# Mutating a minibinder against a MazG catalytic core

The target was a bacterial protein containing the putative catalytic core domain of the NTP pyrophosphohydrolase MazG.

Target sequence: MFRDFQNEVKEWTLEAFGEAITADKVERNYRFLEESLELVQALGCTKDEAHQLVEYVFGRDAGEPVQEVGGTMLTLAALCNANAIGMTPAAELELNRVWGKIEQIRARQAAKPKHSPLPQ

Starting binder, a 64-residue minibinder: NRLTDEERETIEIATNTFRGSLKIIEDDFSDDVAEDGGPTEDDERNFVRNLSVAYKLFREELAQ

The site ran from the target's Asn83, through a loop of Ala84, Ile85 and Gly86, and along a helical stretch from Pro89 to Arg108. It offered nonpolar surface at Pro89 and Leu93, then positive charge at Arg97, Lys101 and Arg108. Two binder helices lay against it.

All structures and outcomes here were computed by a predictive model, and real binding may differ. Each mutant was compared with its parent, the best design up to that point.

## The loop and the surface beside Pro89

The first mutant was N16I/A54L. On binder helix 1, Asn16 hydrogen-bonded to the backbone of the target's Asn83 and Ala84, while Ala54 on helix 2 grazed the target's Leu93. Binding was predicted to be much weaker, and the binder could not be placed reliably. Isoleucine cannot form those side-chain hydrogen bonds, and leucine may have crowded position 54.

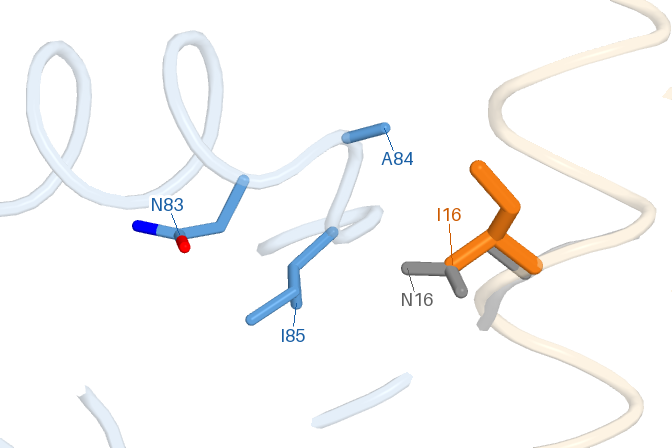
N16I beside the target's Asn83, Ala84 and Ile85, with the old side chain gray, the new one orange and target residues blue. Dashes in these pictures mark polar contacts in a single prediction; only those that persist from model to model count as bonds in the text.

I13Y/L57A changed Ile13, which rested against the target's Ala84, and Leu57, which lay against its Pro89, Glu92 and Leu93. This mutant ranked worse and had no dependable binding mode. Alanine probably left too little nonpolar surface at 57, although the bulky tyrosine could also have interfered.

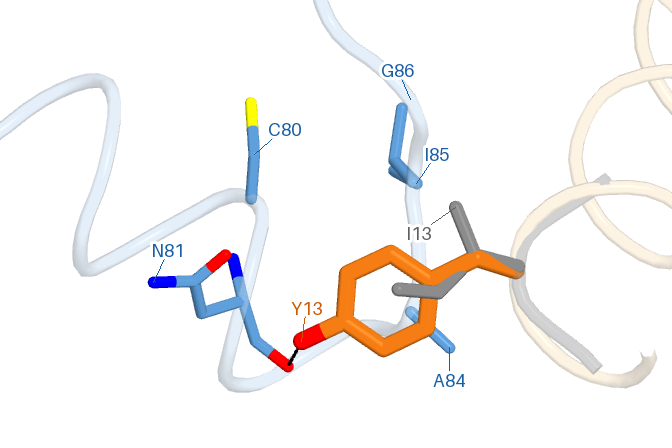
I13Y near the target's Ala84, Ile85 and Gly86.

D32W/L57K replaced the same leucine along with Asp32, which formed a salt bridge with the target's Lys101. It underperformed in silico, again with uncertain placement. A lysine against Pro89 and Leu93 would bring charge into a largely nonpolar patch, a plausible cost on top of removing the salt bridge.

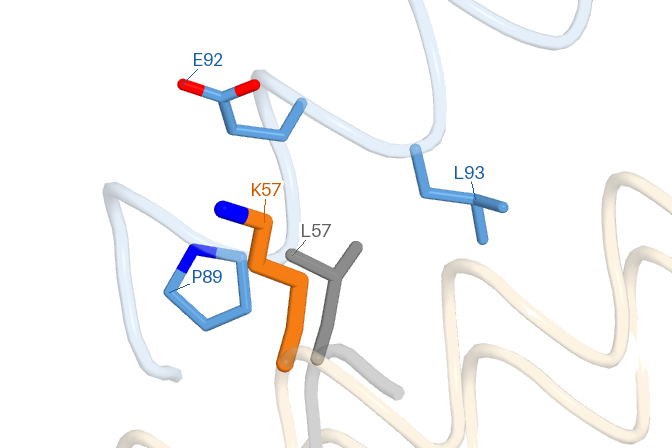
L57K with the target's Pro89, Glu92 and Leu93.

In V53Q/L57Y, Leu57 changed together with Val53, which leaned on the target's Asn96. The modelled interaction got far weaker, and no trustworthy complex emerged. Both replacements were larger and more polar, which may have spoiled the close fit of helix 2.

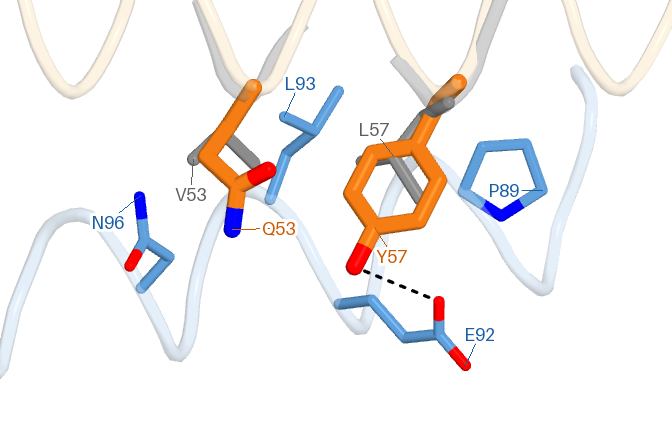
V53Q and L57Y facing the target's Pro89, Glu92, Leu93 and Asn96.

## From Asn96 toward Arg108

D32F/N50L exchanged two polar binder residues: Asp32, paired with the target's Lys101, and Asn50, hydrogen-bonded to its Asn96. The pair was predicted to improve binding, and this mutant became the parent. Leu50 settled against Asn96 and Arg97, and binder Ile24 also reached Arg97, whereas Phe32 found no lasting partner.

The binder lost the salt bridge from Glu35 to Arg108 and the hydrogen bond from Asn46 to the Gly100 backbone, but Glu60 no longer sat near the like charge of Glu92. Leucine covering the nonpolar part of Arg97 was an appealing explanation, though neither mutation was tried alone.

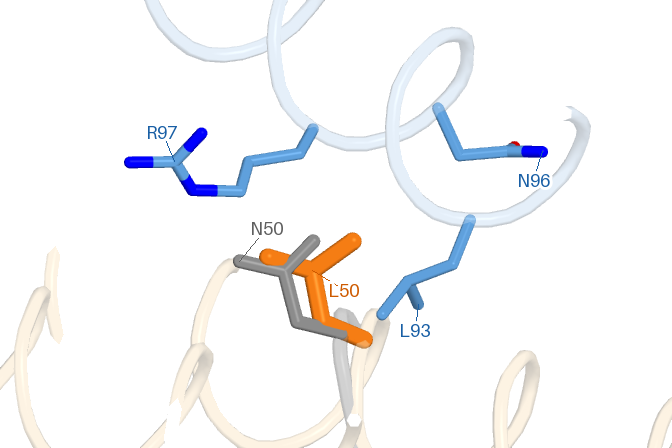
N50L among the target's Leu93, Asn96 and Arg97.

E35F/Y55A altered two binder residues that had no consistent target contact in this parent. It ranked worse. Neither replacement engaged the target, and binder Ile24 lost touch with Arg97. The effect may have been indirect, perhaps through the binder's own fold.

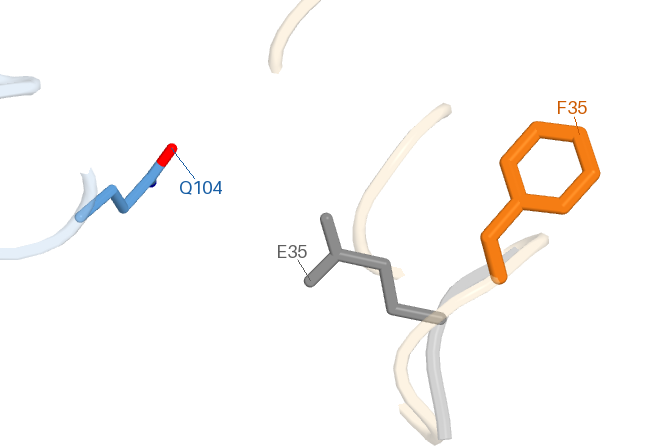
E35F near the target's Gln104.

N16T/E35F combined the same phenylalanine with a change to Asn16, the binder's hydrogen-bonding partner for the Asn83 and Ala84 backbone. Predicted binding was weaker. Thr16 touched Ala84 without those bonds, and Phe35 remained unengaged. Threonine was probably too short to stand in for asparagine.

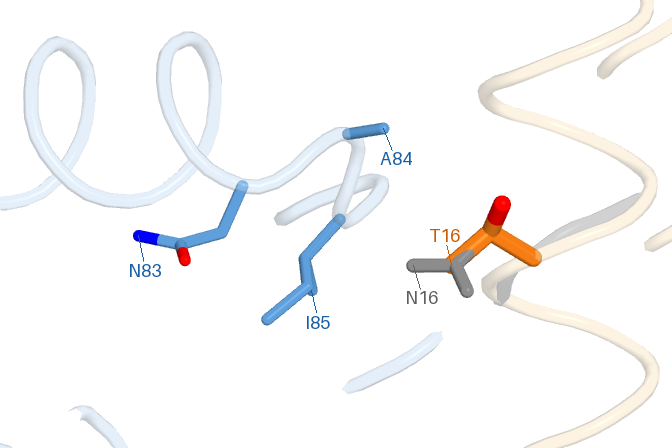
N16T beside the target's Asn83, Ala84 and Ile85.

## Around Gly86, Pro89 and Leu93

T17V/E61W changed two binder residues that touched the target's Pro89. Thr17 also lay against Gly86 and hydrogen-bonded to its backbone. The mutations were predicted to impair binding severely, and the model found no convincing placement. Valine keeps threonine's shape but lacks its hydroxyl, so the missing hydrogen bond was a likely contributor.

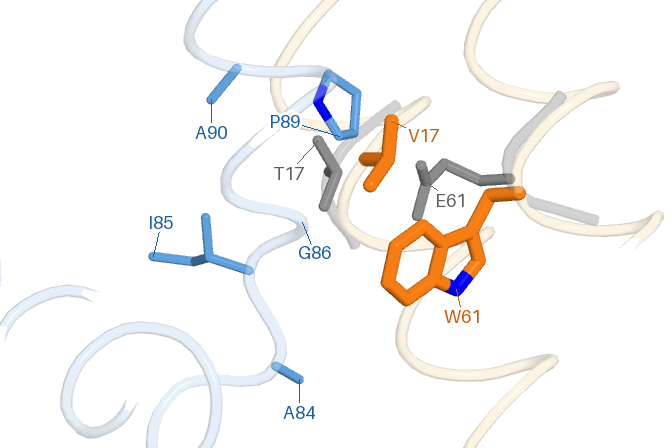
T17V and E61W around the target's Gly86, Pro89 and Ala90.

I13V/I25T trimmed Ile13, then against the target's Ala84 and Ile85, and Ile25, which only brushed its Leu93. The mutant ranked far worse, with its position on the target unresolved. Such light contacts hardly explained so large a drop, though Ile25 may also have supported the binder's fold.

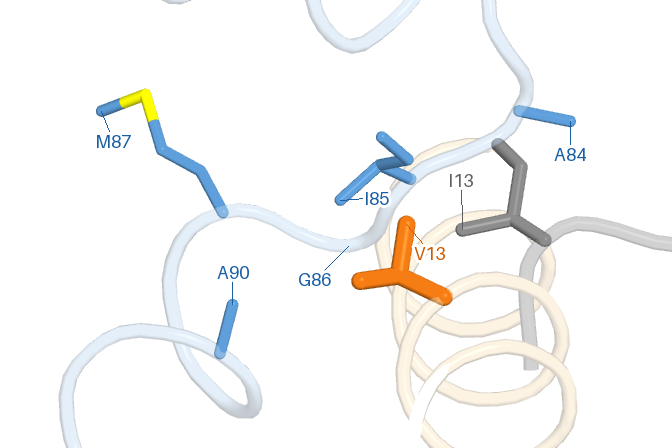
I13V, with the mutant laid onto the parent's pose, near the target's Ala84, Ile85 and Gly86.

V53T/E61W replaced Val53, against the target's Asn96, and Glu61, against its Pro89. It underperformed in silico. Thr53 met Leu93 as well as Asn96, and Trp61 spread over Gly86 and Pro89, so wider contact was not enough. As with glutamine earlier, polarity at 53 may have been unwelcome, but the tryptophan could equally have been responsible.

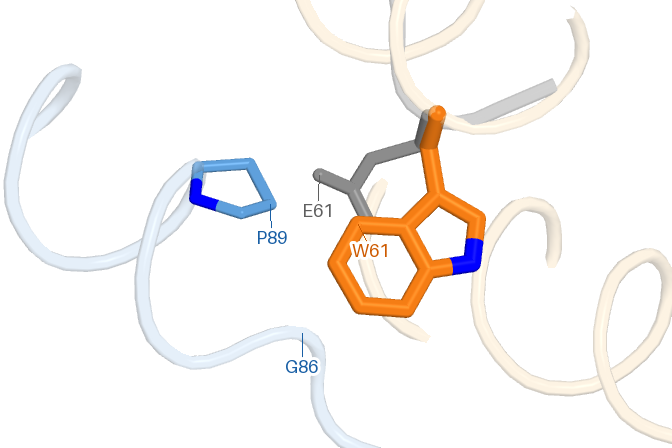
E61W over the target's Gly86 and Pro89.

E35D/A54L shortened the binder's unengaged Glu35 and enlarged Ala54, at the fringe of the target's Leu93. The modelled interaction weakened sharply and lost any reliable geometry. Both mutants carrying A54L had now behaved this way, suggesting little room at 54.

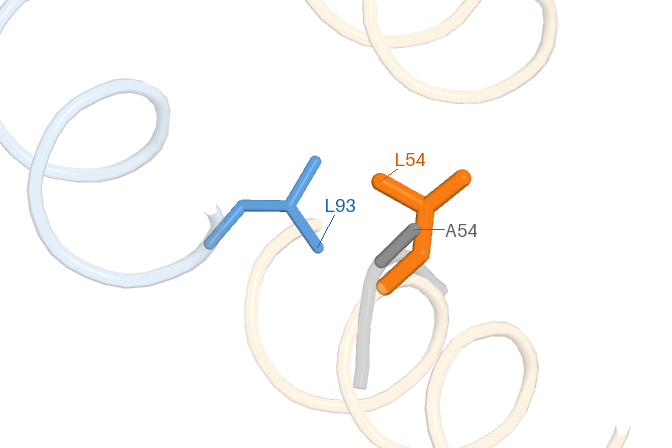
A54L next to the target's Leu93.

## Lys101 and the middle of the site

D31E/F32N changed adjacent helix 1 residues, neither of which held a steady target contact. This mutant was predicted to bind more tightly and was carried forward. Glu31 formed a salt bridge with the target's Lys101, and Asn32 hydrogen-bonded to Lys101 and Gln104. Binder Ile24 moved from Arg97 to Leu93, where Ile25 joined it. The longer acid and the amide appeared to suit this polar patch, though their shares could not be separated.

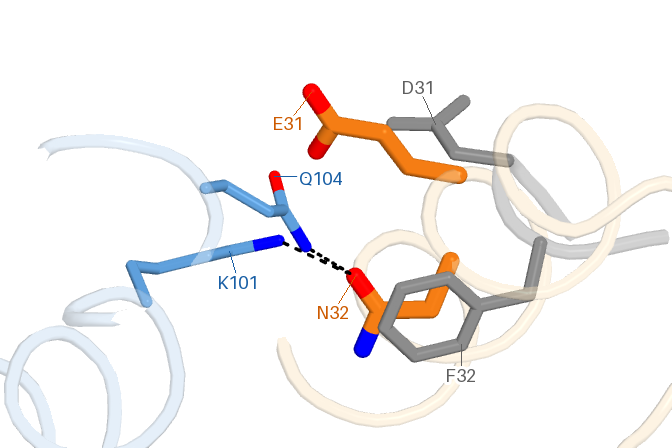
D31E and F32N with the target's Lys101 and Gln104.

S21G/E61D shortened Ser21, which skimmed the target's Leu93, and Glu61, which rested on its Pro89. It ranked worse. Gly21 stayed marginal, Asp61 scarcely reached Pro89, and binder Ile24 came away from Leu93. Reduced reach at 61 and glycine's tendency to loosen helices were both possible causes.

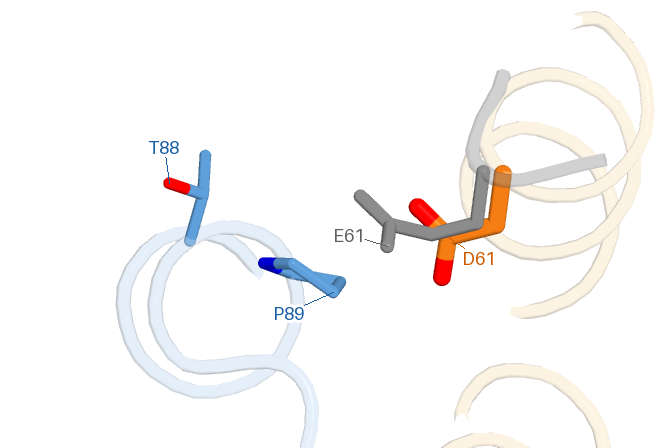
E61D near the target's Thr88 and Pro89.

I13S/A54E put polar groups in place of Ile13, against the target's Ala84, and Ala54, just touching its Leu93. Predicted binding fell steeply. The binder adopted a different pose, with Ser13 hydrogen-bonded to the Gly100 backbone and Glu54 against Leu93 and salt-bridged to Arg97. The original arrangement may have had no room for glutamate at 54.

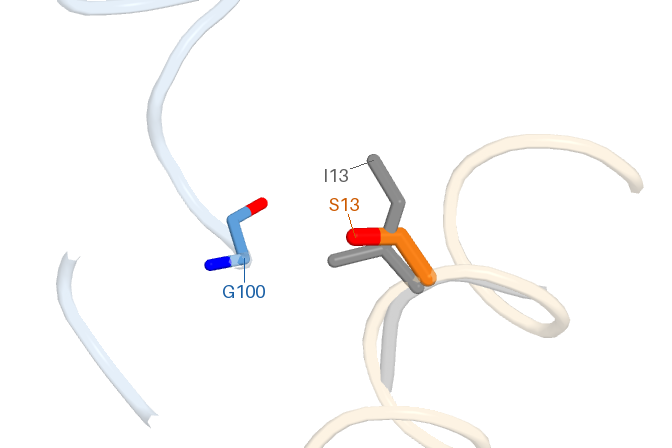
I13S near the target's Gly100, with the parent binder laid onto the new pose.

E31Q/L50I neutralized Glu31, the partner of the target's Lys101, and reshaped Leu50, which lay on its Asn96 and Arg97. The mutant ranked far worse. Gln31 made no stable contact, and Asn32 lost its bond to Lys101. Ile50 kept leucine's contacts and added Leu93, but binder Ile24 and Ile25 left that residue. Both the lost charge and isoleucine's branching near the backbone may have mattered.

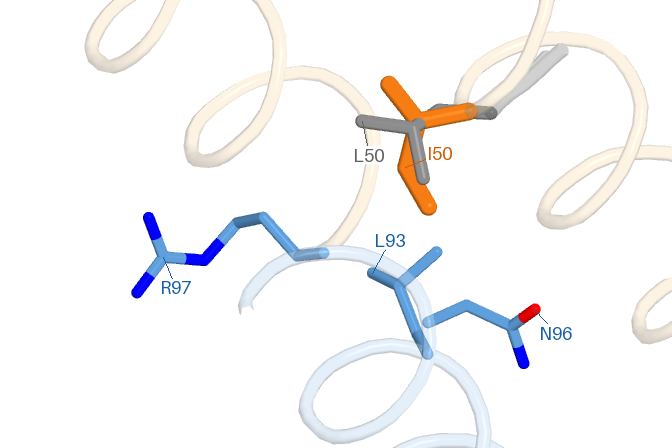
L50I among the target's Leu93, Asn96 and Arg97.

## The ends and centre of the interface

I13T/E35F changed both ends of the helix 1 contact surface. Ile13 touched the target's Ala84, and in this parent Glu35 lay against Gln104 and formed a salt bridge with Arg108. The mutant outperformed its parent in silico and replaced it. Thr13 contacted Ala84 and Ile85, while Phe35 lay across Glu103, Gln104 and Ala107.

The ring had found no such surface in the earlier E35F mutants, so the changes at 31 and 32 may have positioned it. The accompanying mutations differed too, however, and Thr13 may have contributed to the gain.

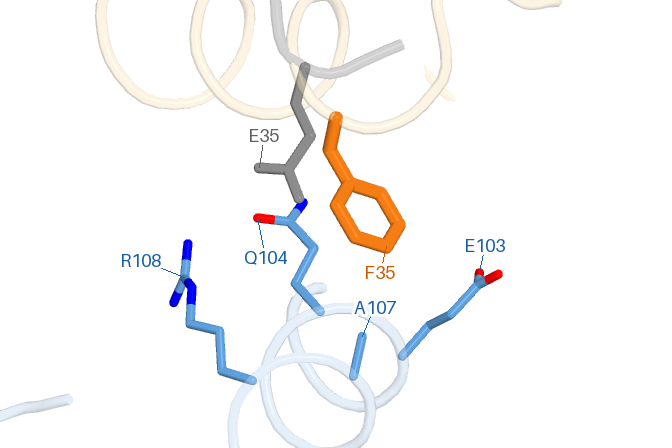
E35F with the target's Glu103, Gln104, Ala107 and Arg108.

N16T/Y55A revisited Asn16, still bonded to the target's Asn83 and Ala84 backbone, and Tyr55, which had no regular target contact. The modelled interaction got weaker. Thr16 again merely touched Ala84, Ala55 stayed clear of the target, and binder Thr13 lost Ile85. Every replacement of Asn16 had come in a lower-ranked mutant, consistent with a need for its amide.

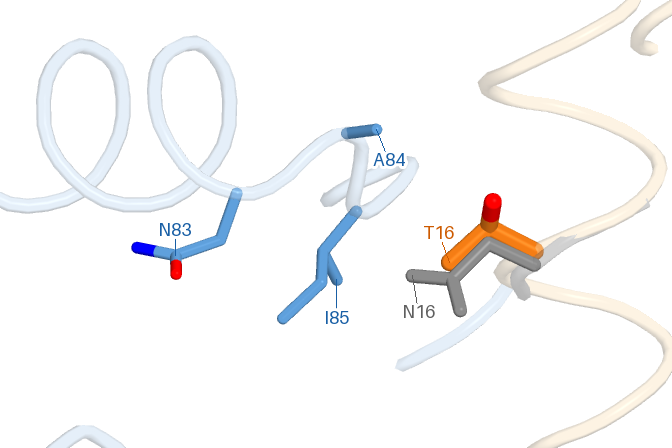
N16T alongside the target's Asn83, Ala84 and Ile85.

I24L/L50F kept two positions nonpolar while changing their shapes. Ile24 touched the target's Leu93, and Leu50 its Asn96 and Arg97. The pair was predicted to impair binding greatly. Both new residues contacted Leu93 and Arg97, but Phe50 no longer met Asn96, and binder Arg49 shifted its hydrogen bond from the backbone of Asn96 to its side chain. The ring may have been too bulky here.

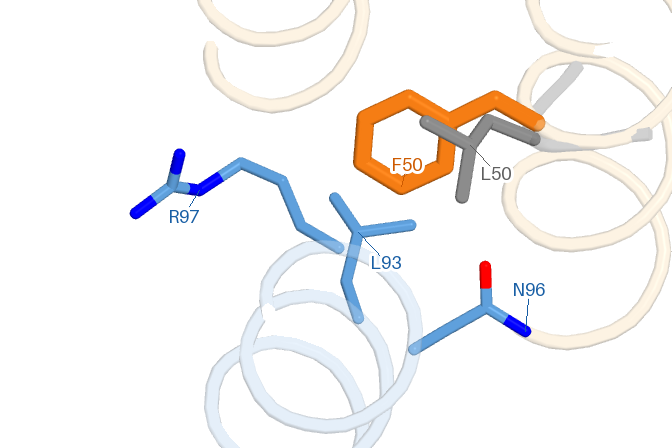
L50F with the target's Leu93, Asn96 and Arg97.

D28M/L50A replaced Asp28, which lay against the target's Arg97 and salt-bridged both it and Lys101, together with Leu50, on Asn96 and Arg97. Binding was predicted to be far weaker, and no credible complex formed in the model. Losing charge pairing and nonpolar cover together probably left Arg97 poorly matched.

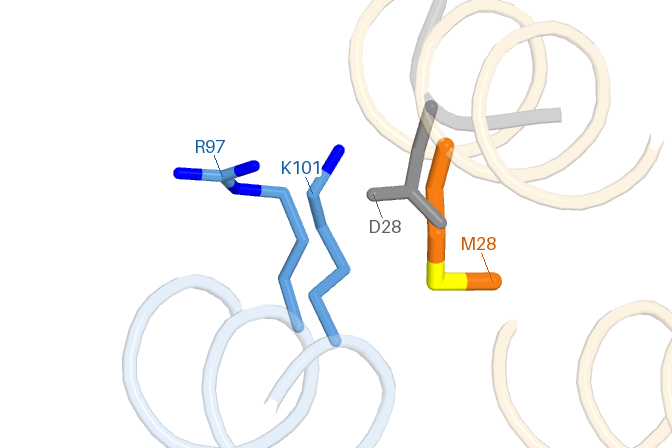
D28M facing the target's Arg97 and Lys101.

## The whole interface

The best design was the I13T/E35F mutant, which differed from the start by I13T/D31E/D32N/E35F/N50L. It ranked far better than the starting binder, and its interface was predicted with confidence.

Final binder: NRLTDEERETIETATNTFRGSLKIIEDDFSENVAFDGGPTEDDERNFVRLLSVAYKLFREELAQ

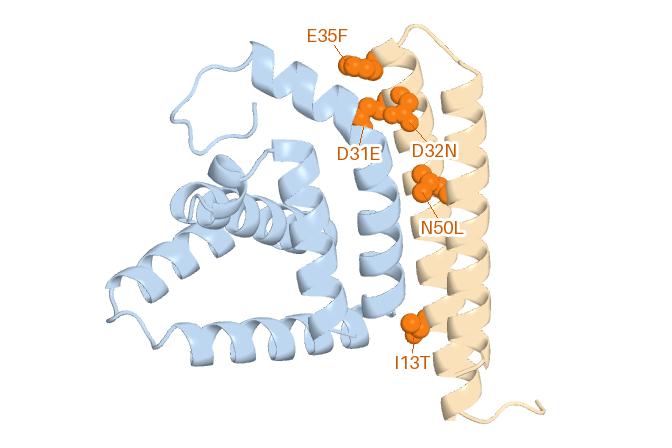
The final complex, with the target pale blue, the binder pale orange and the side chains that differ from the start as orange spheres.

Because mutations came in pairs, preferences at single positions remained inferences. At the target's loop, the predictions favored side chains that hydrogen-bond to the backbone: Asn16 for Asn83 and Ala84, and Thr17 for Gly86, with Thr13 resting alongside. Along the target's Pro89 to Arg97, they favored closely fitting aliphatic residues, namely Ile24, Ile25, Leu50, Val53 and Leu57. These were flanked by binder Glu61 against Pro89 and Arg49 bonded to the Asn96 backbone.

The basic patch was best matched by acids, with binder Asp28 pairing with Arg97 and Lys101, and Glu31 with Lys101 and Arg108. Binder Asn32 added hydrogen bonds to Lys101 and Gln104, and in that setting the aromatic Phe35 covered Glu103, Gln104 and Ala107.

The predictions argued against removing the loop's hydrogen-bond partners, neutralizing 28 or 31, enlarging Ala54, adding polarity at 53 or 57, and swapping Leu50 for a smaller, β-branched or aromatic side chain.